Designing a minibinder against ATPase P

An isoleucine on a strand of bacterial ATPase P offers a binder both a backbone for hydrogen bonding and a greasy, branched side chain to lean against. It lies within the site covered by the 64-residue minibinder examined here.

The target sequence is: MLTVEVPGDFNGGTPLSLAHLVLDYNGTIAEDGALIAGVPERLAQLAEHLTIHVITADTHGTAAQKLAGLPVSLHILSPGAQSEAKADFVRALGSKQCVAVGNGRNDALMLQTAVVGVAVVQAEAAAQITLAAADVVCASIEHALDLLIYSKRLVATLRN

The starting binder is: QPPTLKEKADKNADYAEEFDDLQDAVKAGREFIKKNGLKNKILIIFPLESGKIKVYVIDAKYFQ

Structure prediction before any mutation:
């Protein structure tokens, strides 16, 4: 559990009680299918305080291979519209306890659903609608994960 | 045609169980890994057509 007090009206003035980190794989924590440098170390550190979930539609095990040995759970999406499946996953965990991180068009709804949505704009780009849905936009996944490691950065970004 | 992730999981998992609740499934998989001192495992969760959730713990060697 990571508790973050944000001055102002973010989350209706209620402190954040974050229990879950929800990550898309491709374009978010991976580039060309390989984990981005600095991701595994940060996930190991964050797993001390958060339950980490990686979501994917990949039924062939490519993501599973790259994530093996890391303190994460890999969630395979239901067939059908990925946008709704990702948002439903966040709701099932409890939206008010989730930070979601994504880049693709089908991440927009889950970023909007989670109490904190983070978009990353990296080598595989980010969809404009996903930027619009996010509470925070980062230039790298390392910076996005560092918002949670150094939570004063998150406070400074979200305060009003 | 290469086997799917679920086919590999069904054949090779050290642990498999169905749950009604997503958080219970995650907790059970993580606890299985911890209790058995397992290394180089992956926890994988599939939604089922029944509305239940199936959790697997699998050795990463099956994906190399």
């Amino acid at each position: 559990m990571l508790t973050v007090e944000v001055p102002g009206d973010f989350n209706g003035g209620t402190p954040l009680s974050l229990a879950h980190l929800v990550l898309d794989y491709n374009g978010t924590i991976a580039e060309d299918g390989a984990l981005i440098a600095g991701v595994p170390e940060r996930l190991a550190q964050l797993a001390e305080h958060l339950t980490i979930h990686v979501i994917t539609a990949d039924t062939h095990g490519t993501a599973a291979q790259k994530l093996a040995g890391l303190p994460v759970s890999l969630h395979i999406l239901s067939p059908g519209a990925q946008s709704e499946a990702k948002a439903d996953f966040v709701r099932a965990l409890g939206s008010k306890q989730c930070v979601a991180v994504g880049n693709g068009r089908n991440d927009a709804l889950m970023l909007q659903t989670a109490v904190v949505g983070v978009a990353v704009v990296q080598a595989e780009a980010a969809a404009q609608i996903t930027l619009a849905a996010a509470d925070v936009v980062c230039a790298s996944i390392e910076h996005a994960l560092d918002l949670l490691i150094y939570s004063k950065r998150l406070v400074a970004t979200l305060r009003n | 045609q290469p086997p799917t992730l679920k086919e590999k999981a069904d054949k090779n998992a050290d642990y498999a169980e169905e749950f009604d609740d997503l958080q219970d499934a995650v907790k059970a998989g993580r606890e299985f890994i911890k209790k058995n001192g397992l290394k180089n495992k992956i926890l994988i969760i599939f939604p089922l057509e029944s509305g239940k959730i199936k959790v697997y713990v699998i050795d990463a060697k099956y994906f190399q």

Every structure and binding effect here is computed, and would take experiments to confirm.

That isoleucine is target Ile76. In the starting model, the binder's second strand runs alongside it, making backbone hydrogen bonds to target Gly69, Leu74 and Ile76. Binder Leu5 reaches Ile76 from the first helix, while the second helix rests Leu22 on target Phe89 and Leu93, and Val26 on target His53. Each mutant is built on the running best, initially the starting binder, and compared with it.

The modeled complex suggests that Phe63Gln loosens binding. Phe63, in the binder's closing loop, lies against target Gln65 and hydrogen-bonds to it through the backbone. With glutamine, the binder has no reliably predicted placement. The position may prefer a hydrophobic side chain, and phenylalanine stays.

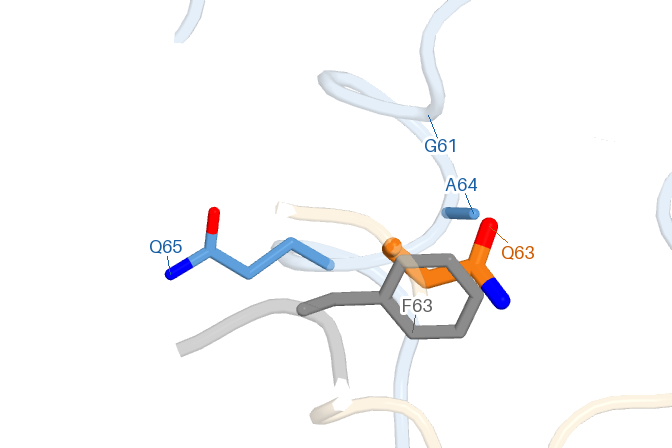
Binder Phe63Gln is shown with the old side chain in gray, the new one in orange, and target Gly61, Ala64 and Gln65 in blue. Throughout, dashed lines are the polar contacts of just the one model drawn; the text goes by what most predictions agree on, which may be fewer bonds.

Phe46Trp + Phe63Tyr brings a predicted loss of affinity. Binder Phe46 sits on the second strand against target Ile76. Both substitutions keep an aromatic ring while adding bulk and a polar group, and the docking becomes uncertain. Neither can be blamed alone, and both are dropped.

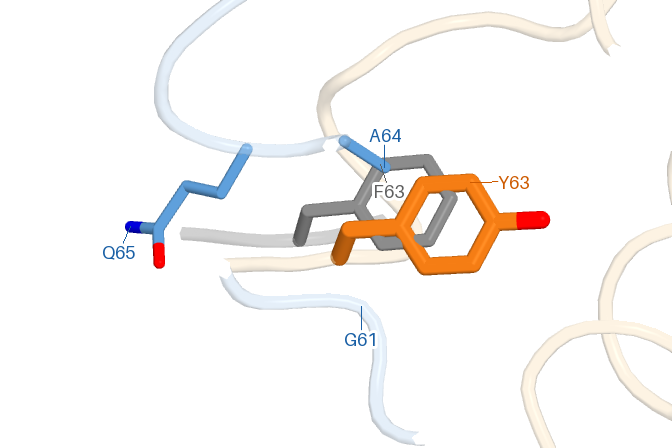
Binder Phe63Tyr is shown with target Gly61, Ala64 and Gln65.

With Arg30Lys, predicted binding appears greatly diminished. Arg30, on the binder's second helix, only grazes target Ala47, Thr51 and Pro71. Lysine keeps the positive charge, yet the mutant cannot be placed with confidence. Such faint contacts do not explain so large a loss.

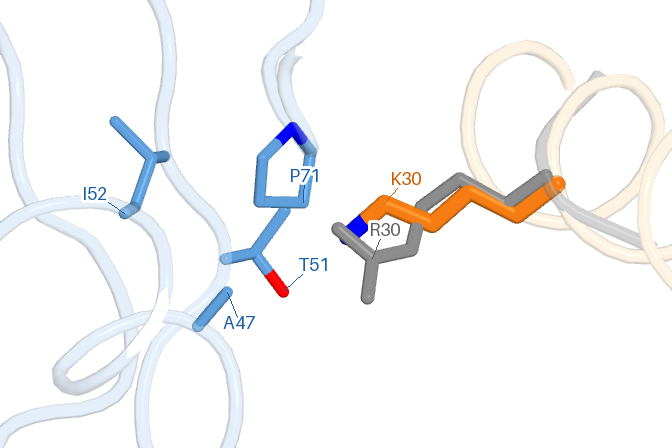
Binder Arg30Lys is laid onto the earlier design's pose, beside target Ala47, Thr51, Ile52 and Pro71.

Gln23Trp is predicted to be a far worse binder than the running best. Gln23, also on the second helix, touches target Leu93 and hydrogen-bonds to its backbone. A large, rigid indole may fit poorly where a slender polar side chain sits, though the mutant yields no dependable complex to check this against.

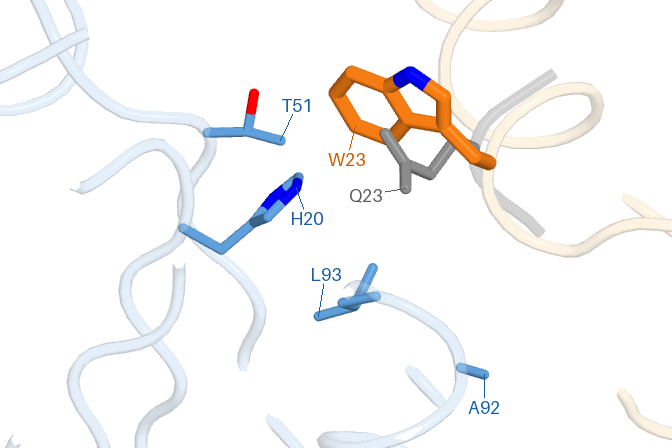
Binder Gln23Trp is shown with target His20, Thr51, Ala92 and Leu93.

The Lys41Tyr mutant's modeled grip is far tighter than before. At the start of the binder's second strand, either residue makes the same backbone hydrogen bond with target Gly69, so the contacts do not account for the gain. Tyrosine generally suits strands and might steady this one. This mutant becomes the running best.

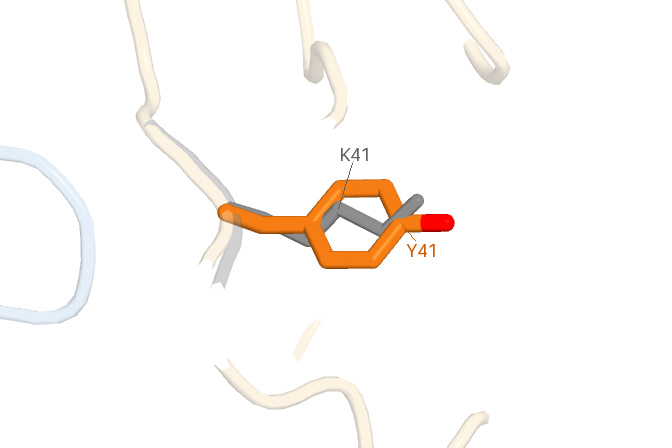
Binder Lys41Tyr is shown with no target residue close enough to draw.

Pro47Ser hurts predicted binding. Proline, at the other end of that strand, rests on target Ser78, whereas serine only brushes His75, Ile76 and Ser78. Losing the ring's packing or its rigidity could be responsible. Proline stays.

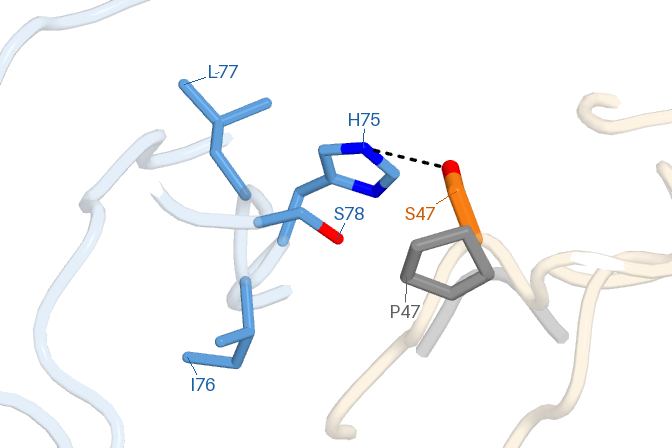
Binder Pro47Ser is shown with target His75, Ile76, Leu77 and Ser78.

The model suggests that Ala60Leu loosens binding sharply. Either residue touches target Ala68 from the binder's closing loop, but in the mutant, binder Leu5 loses its packing against target Thr59. The larger side chain may nudge the binder out of position, so that the cost shows up elsewhere. Alanine stays.

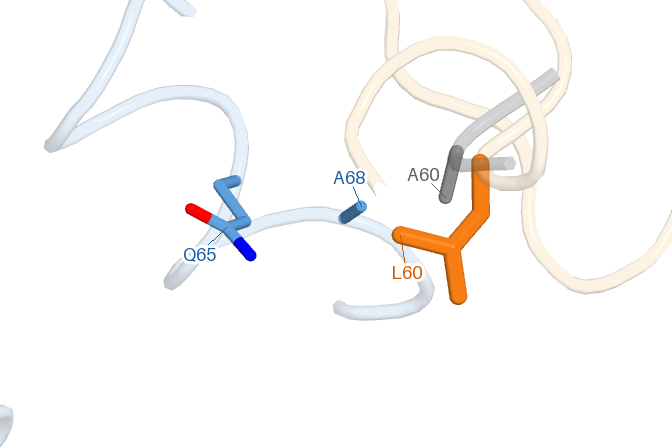
Binder Ala60Leu is shown with target Gln65 and Ala68.

Lys11Asn leaves predicted affinity about level. Neither residue makes a lasting target contact from this spot on the binder's first helix, which probably explains why removing the charge matters so little. The running best is unchanged.

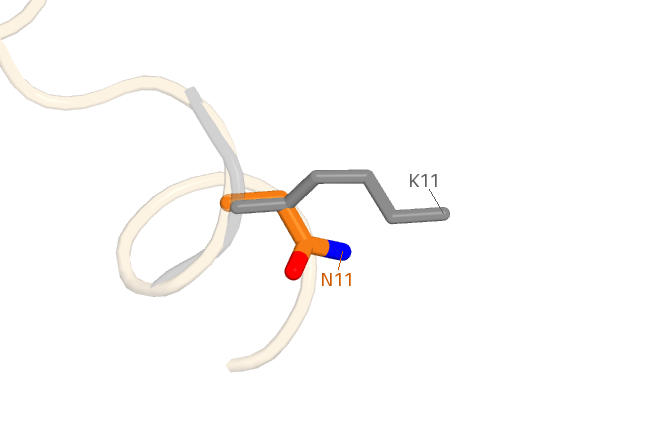
Binder Lys11Asn is shown with no target residue within drawing range.

With Leu43Phe, computed binding appears unaffected. In the middle of the binder's second strand, both residues lie against target Ser73 and share a backbone hydrogen bond with Leu74. Binder Leu22 gains contact with target Ala92, while binder Leu5, Gln23 and Ile42 lose packing against target Thr59, Leu93 and Leu67, respectively. Trading one bulky hydrophobe for another seems only to reshuffle the interface, and the substitution is not kept.

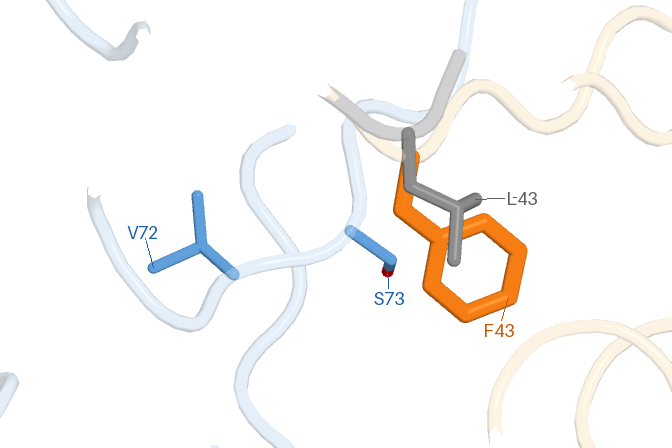
Binder Leu43Phe is shown with target Val72 and Ser73.

Leu43Ser is predicted to be a better binder than the running best. Serine gives up the packing against target Ser73 but keeps the backbone bond to Leu74. Binder Arg30 now settles on target Pro71 and hydrogen-bonds to the backbone of Val72, although binder Ile42 loses touch with target Ala64 and binder Phe63 loses its bond to Gln65. A smaller side chain plausibly makes room for the arginine to approach. Ser43 is carried forward with Tyr41.

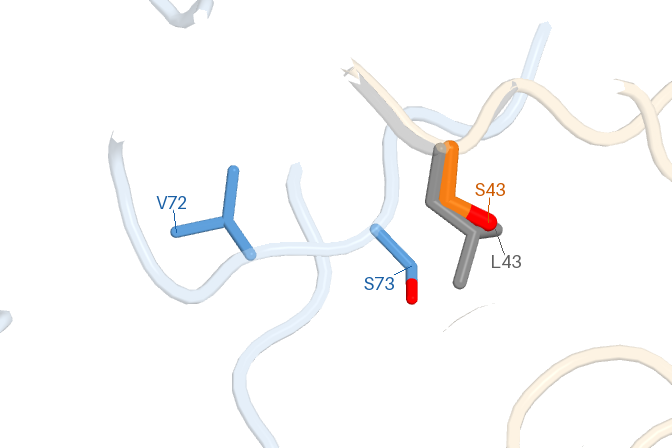
Binder Leu43Ser is shown with target Val72 and Ser73.

The predicted grip of Ile45Thr + Phe63Leu is tighter than before. Binder Ile45 pairs its backbone with target Leu74 and Ile76 and leans on His75. Threonine keeps the branched shape and the pairing, and adds hydrogen bonds to His75 and the Leu74 backbone, as its hydroxyl allows. Binder Leu63 touches target Ala64 and Gln65, just as phenylalanine does in the running best.

Elsewhere, binder Leu5 gains target Asp58 and Ala64, binder Lys8 bonds to the backbone of target His60, and binder Pro47 slips off target Ser78. The hydroxyl is a tempting explanation, but neither substitution is tested alone. Both join the running best.

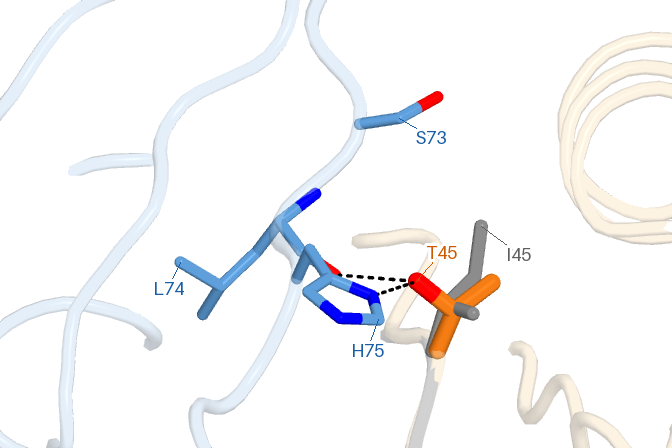
Binder Ile45Thr is shown with target Ser73, Leu74 and His75.

Pro2Gln neither helps nor hurts predicted binding. In the binder's opening loop, both residues merely skim target His60. Binder Pro47 regains target Ser78 without evident benefit, and the substitution is left behind.

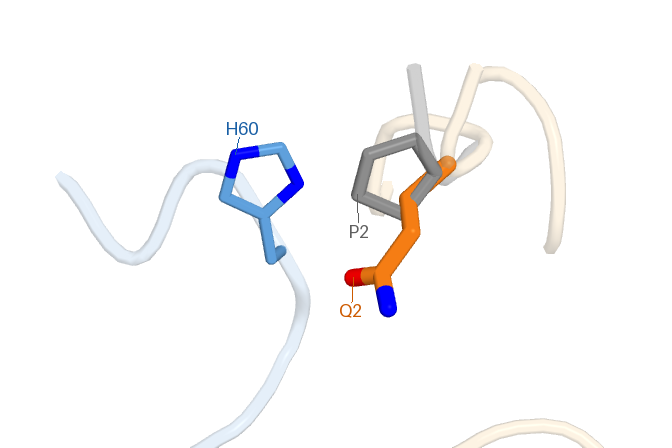
Binder Pro2Gln is shown with target His60.

The modeled complex suggests that Pro2Arg + Gln23Glu leaves binding much as it is. Arginine makes fuller contact with target His60 than proline does, and binder Pro47 again reaches target Ser78. Glutamate trades glutamine's packing and hydrogen bond at target Leu93 for the same kinds of contact at His20. That makes chemical sense, since a carboxylate cannot donate a hydrogen bond to a backbone carbonyl but can accept one from histidine. Gains and losses may cancel, and neither substitution is kept.

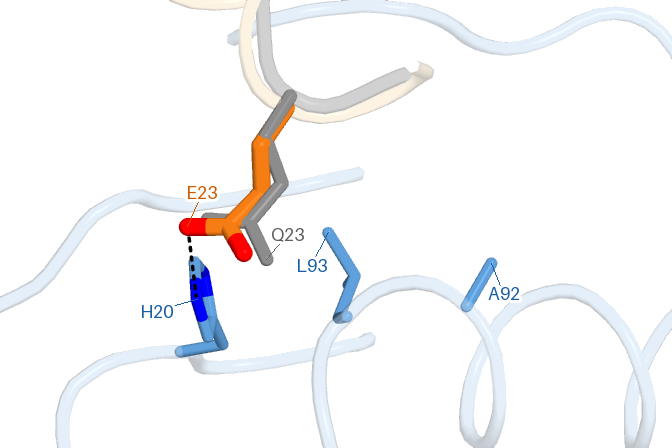
Binder Gln23Glu is shown with target His20, Ala92 and Leu93.

Ile44Phe gives about the same predicted affinity. From the second strand, both residues cover target Leu74 and Ile76, though binder Leu5 loses target Asp58 in the mutant. This greasy patch seems to accept a larger hydrophobe without rewarding it, so isoleucine stays.

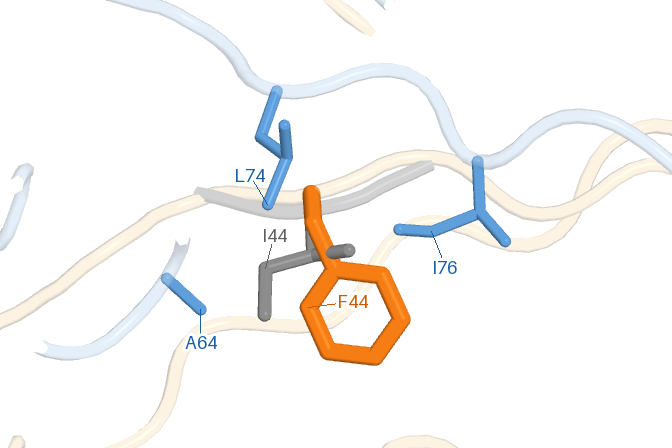
Binder Ile44Phe is shown with target Ala64, Leu74 and Ile76.

With Arg30Lys + Phe46His, predicted binding appears unaffected. Lysine loses arginine's hold on target Pro71 and Val72 and only grazes Thr51. Histidine keeps a ring against target Ile76, while binder Thr45 loses its extra bond to the target Leu74 backbone. Arg30Lys alone is very costly in the starting model, so either the improved interface absorbs the change or His46 compensates. The pair is not kept.

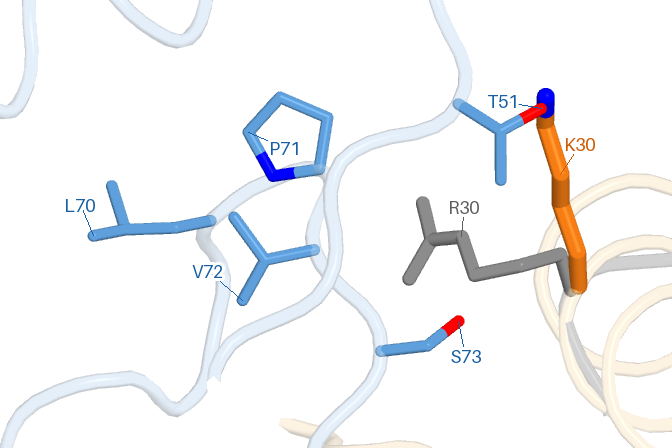
Binder Arg30Lys is shown with target Thr51, Leu70, Pro71, Val72 and Ser73.

Asn40Ile + Ile44Leu is predicted to bind about as well as the running best. Binder Asn40, in the loop before the second strand, hardly reaches target Ala68 and Gly69, whereas isoleucine sits against Ala68. Binder Leu44 keeps target Leu74 but loses Ile76, and binder Thr45 again gives up its extra bond to Leu74. These effects may offset each other, and the running best stands.

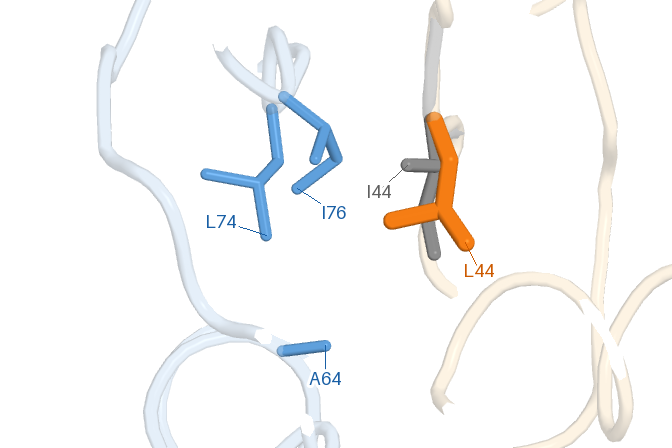
Binder Ile44Leu is shown with target Ala64, Leu74 and Ile76.

The Asn40Met mutant's computed grip is no tighter or looser than before. Like isoleucine, methionine turns a glancing contact into packing against target Ala68. Extra hydrophobic contact from this loop apparently adds little, and asparagine stays.

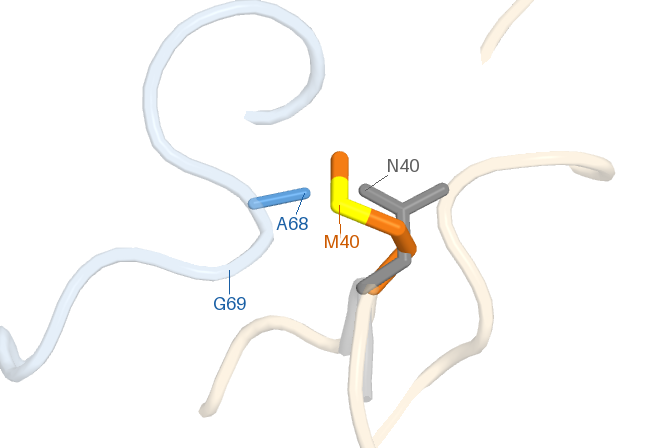
Binder Asn40Met is shown with target Ala68 and Gly69.

Ser43Ala neither helps nor hurts modeled binding. The strand keeps its backbone bond to target Leu74. Since alanine matches serine, while phenylalanine only matches leucine, small size probably matters more here than the hydroxyl. Serine is retained.

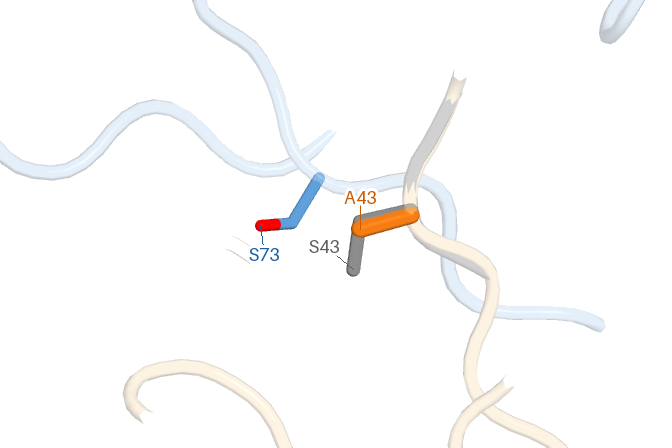
Binder Ser43Ala is shown with target Ser73.

The best design overall carries Lys41Tyr + Leu43Ser + Ile45Thr + Phe63Leu. It is predicted to bind far better than the start, with a confidently modeled interface.

Its sequence is: QPPTLKEKADKNADYAEEFDDLQDAVKAGREFIKKNGLKNYISITFPLESGKIKVYVIDAKYLQ

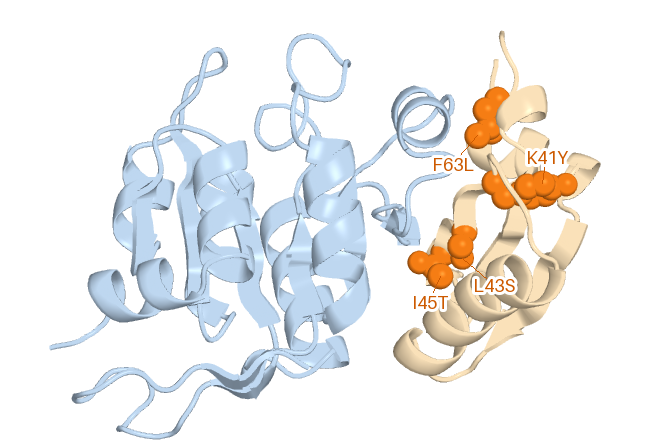
The whole final complex is shown with the target in pale blue, the binder in pale orange, and the side chains that differ from the start as orange spheres.

The predictions favor a binder whose strand pairs with the target backbone, joining binder positions 41, 43 and 45 to target Gly69, Leu74 and Ile76. Along that strand they favor tyrosine over lysine at 41, a small residue at 43 and proline at 47. Hydrophobes at 42 and 44 and a ring at 46 cover the patch formed by target Leu67, Ala68, Leu74 and Ile76. Threonine at 45, facing target His75, and leucine at 63, facing target Ala64 and Gln65, are favored as a pair.

Around the strand, binder Leu5, Leu22 and Val26 supply modeled hydrophobic contacts, though none is varied here, and binder Lys8, Gln23 and Arg30 offer hydrogen bonds to the target backbone. Added packing from binder positions 2 and 40 shows no predicted benefit. The predictions argue against bulk at 43 and 60, tryptophan at 23, serine at 47, glutamine at 63, and tryptophan at 46 combined with tyrosine at 63. They also suggest caution with lysine at 30, whose cost depends on the rest of the design.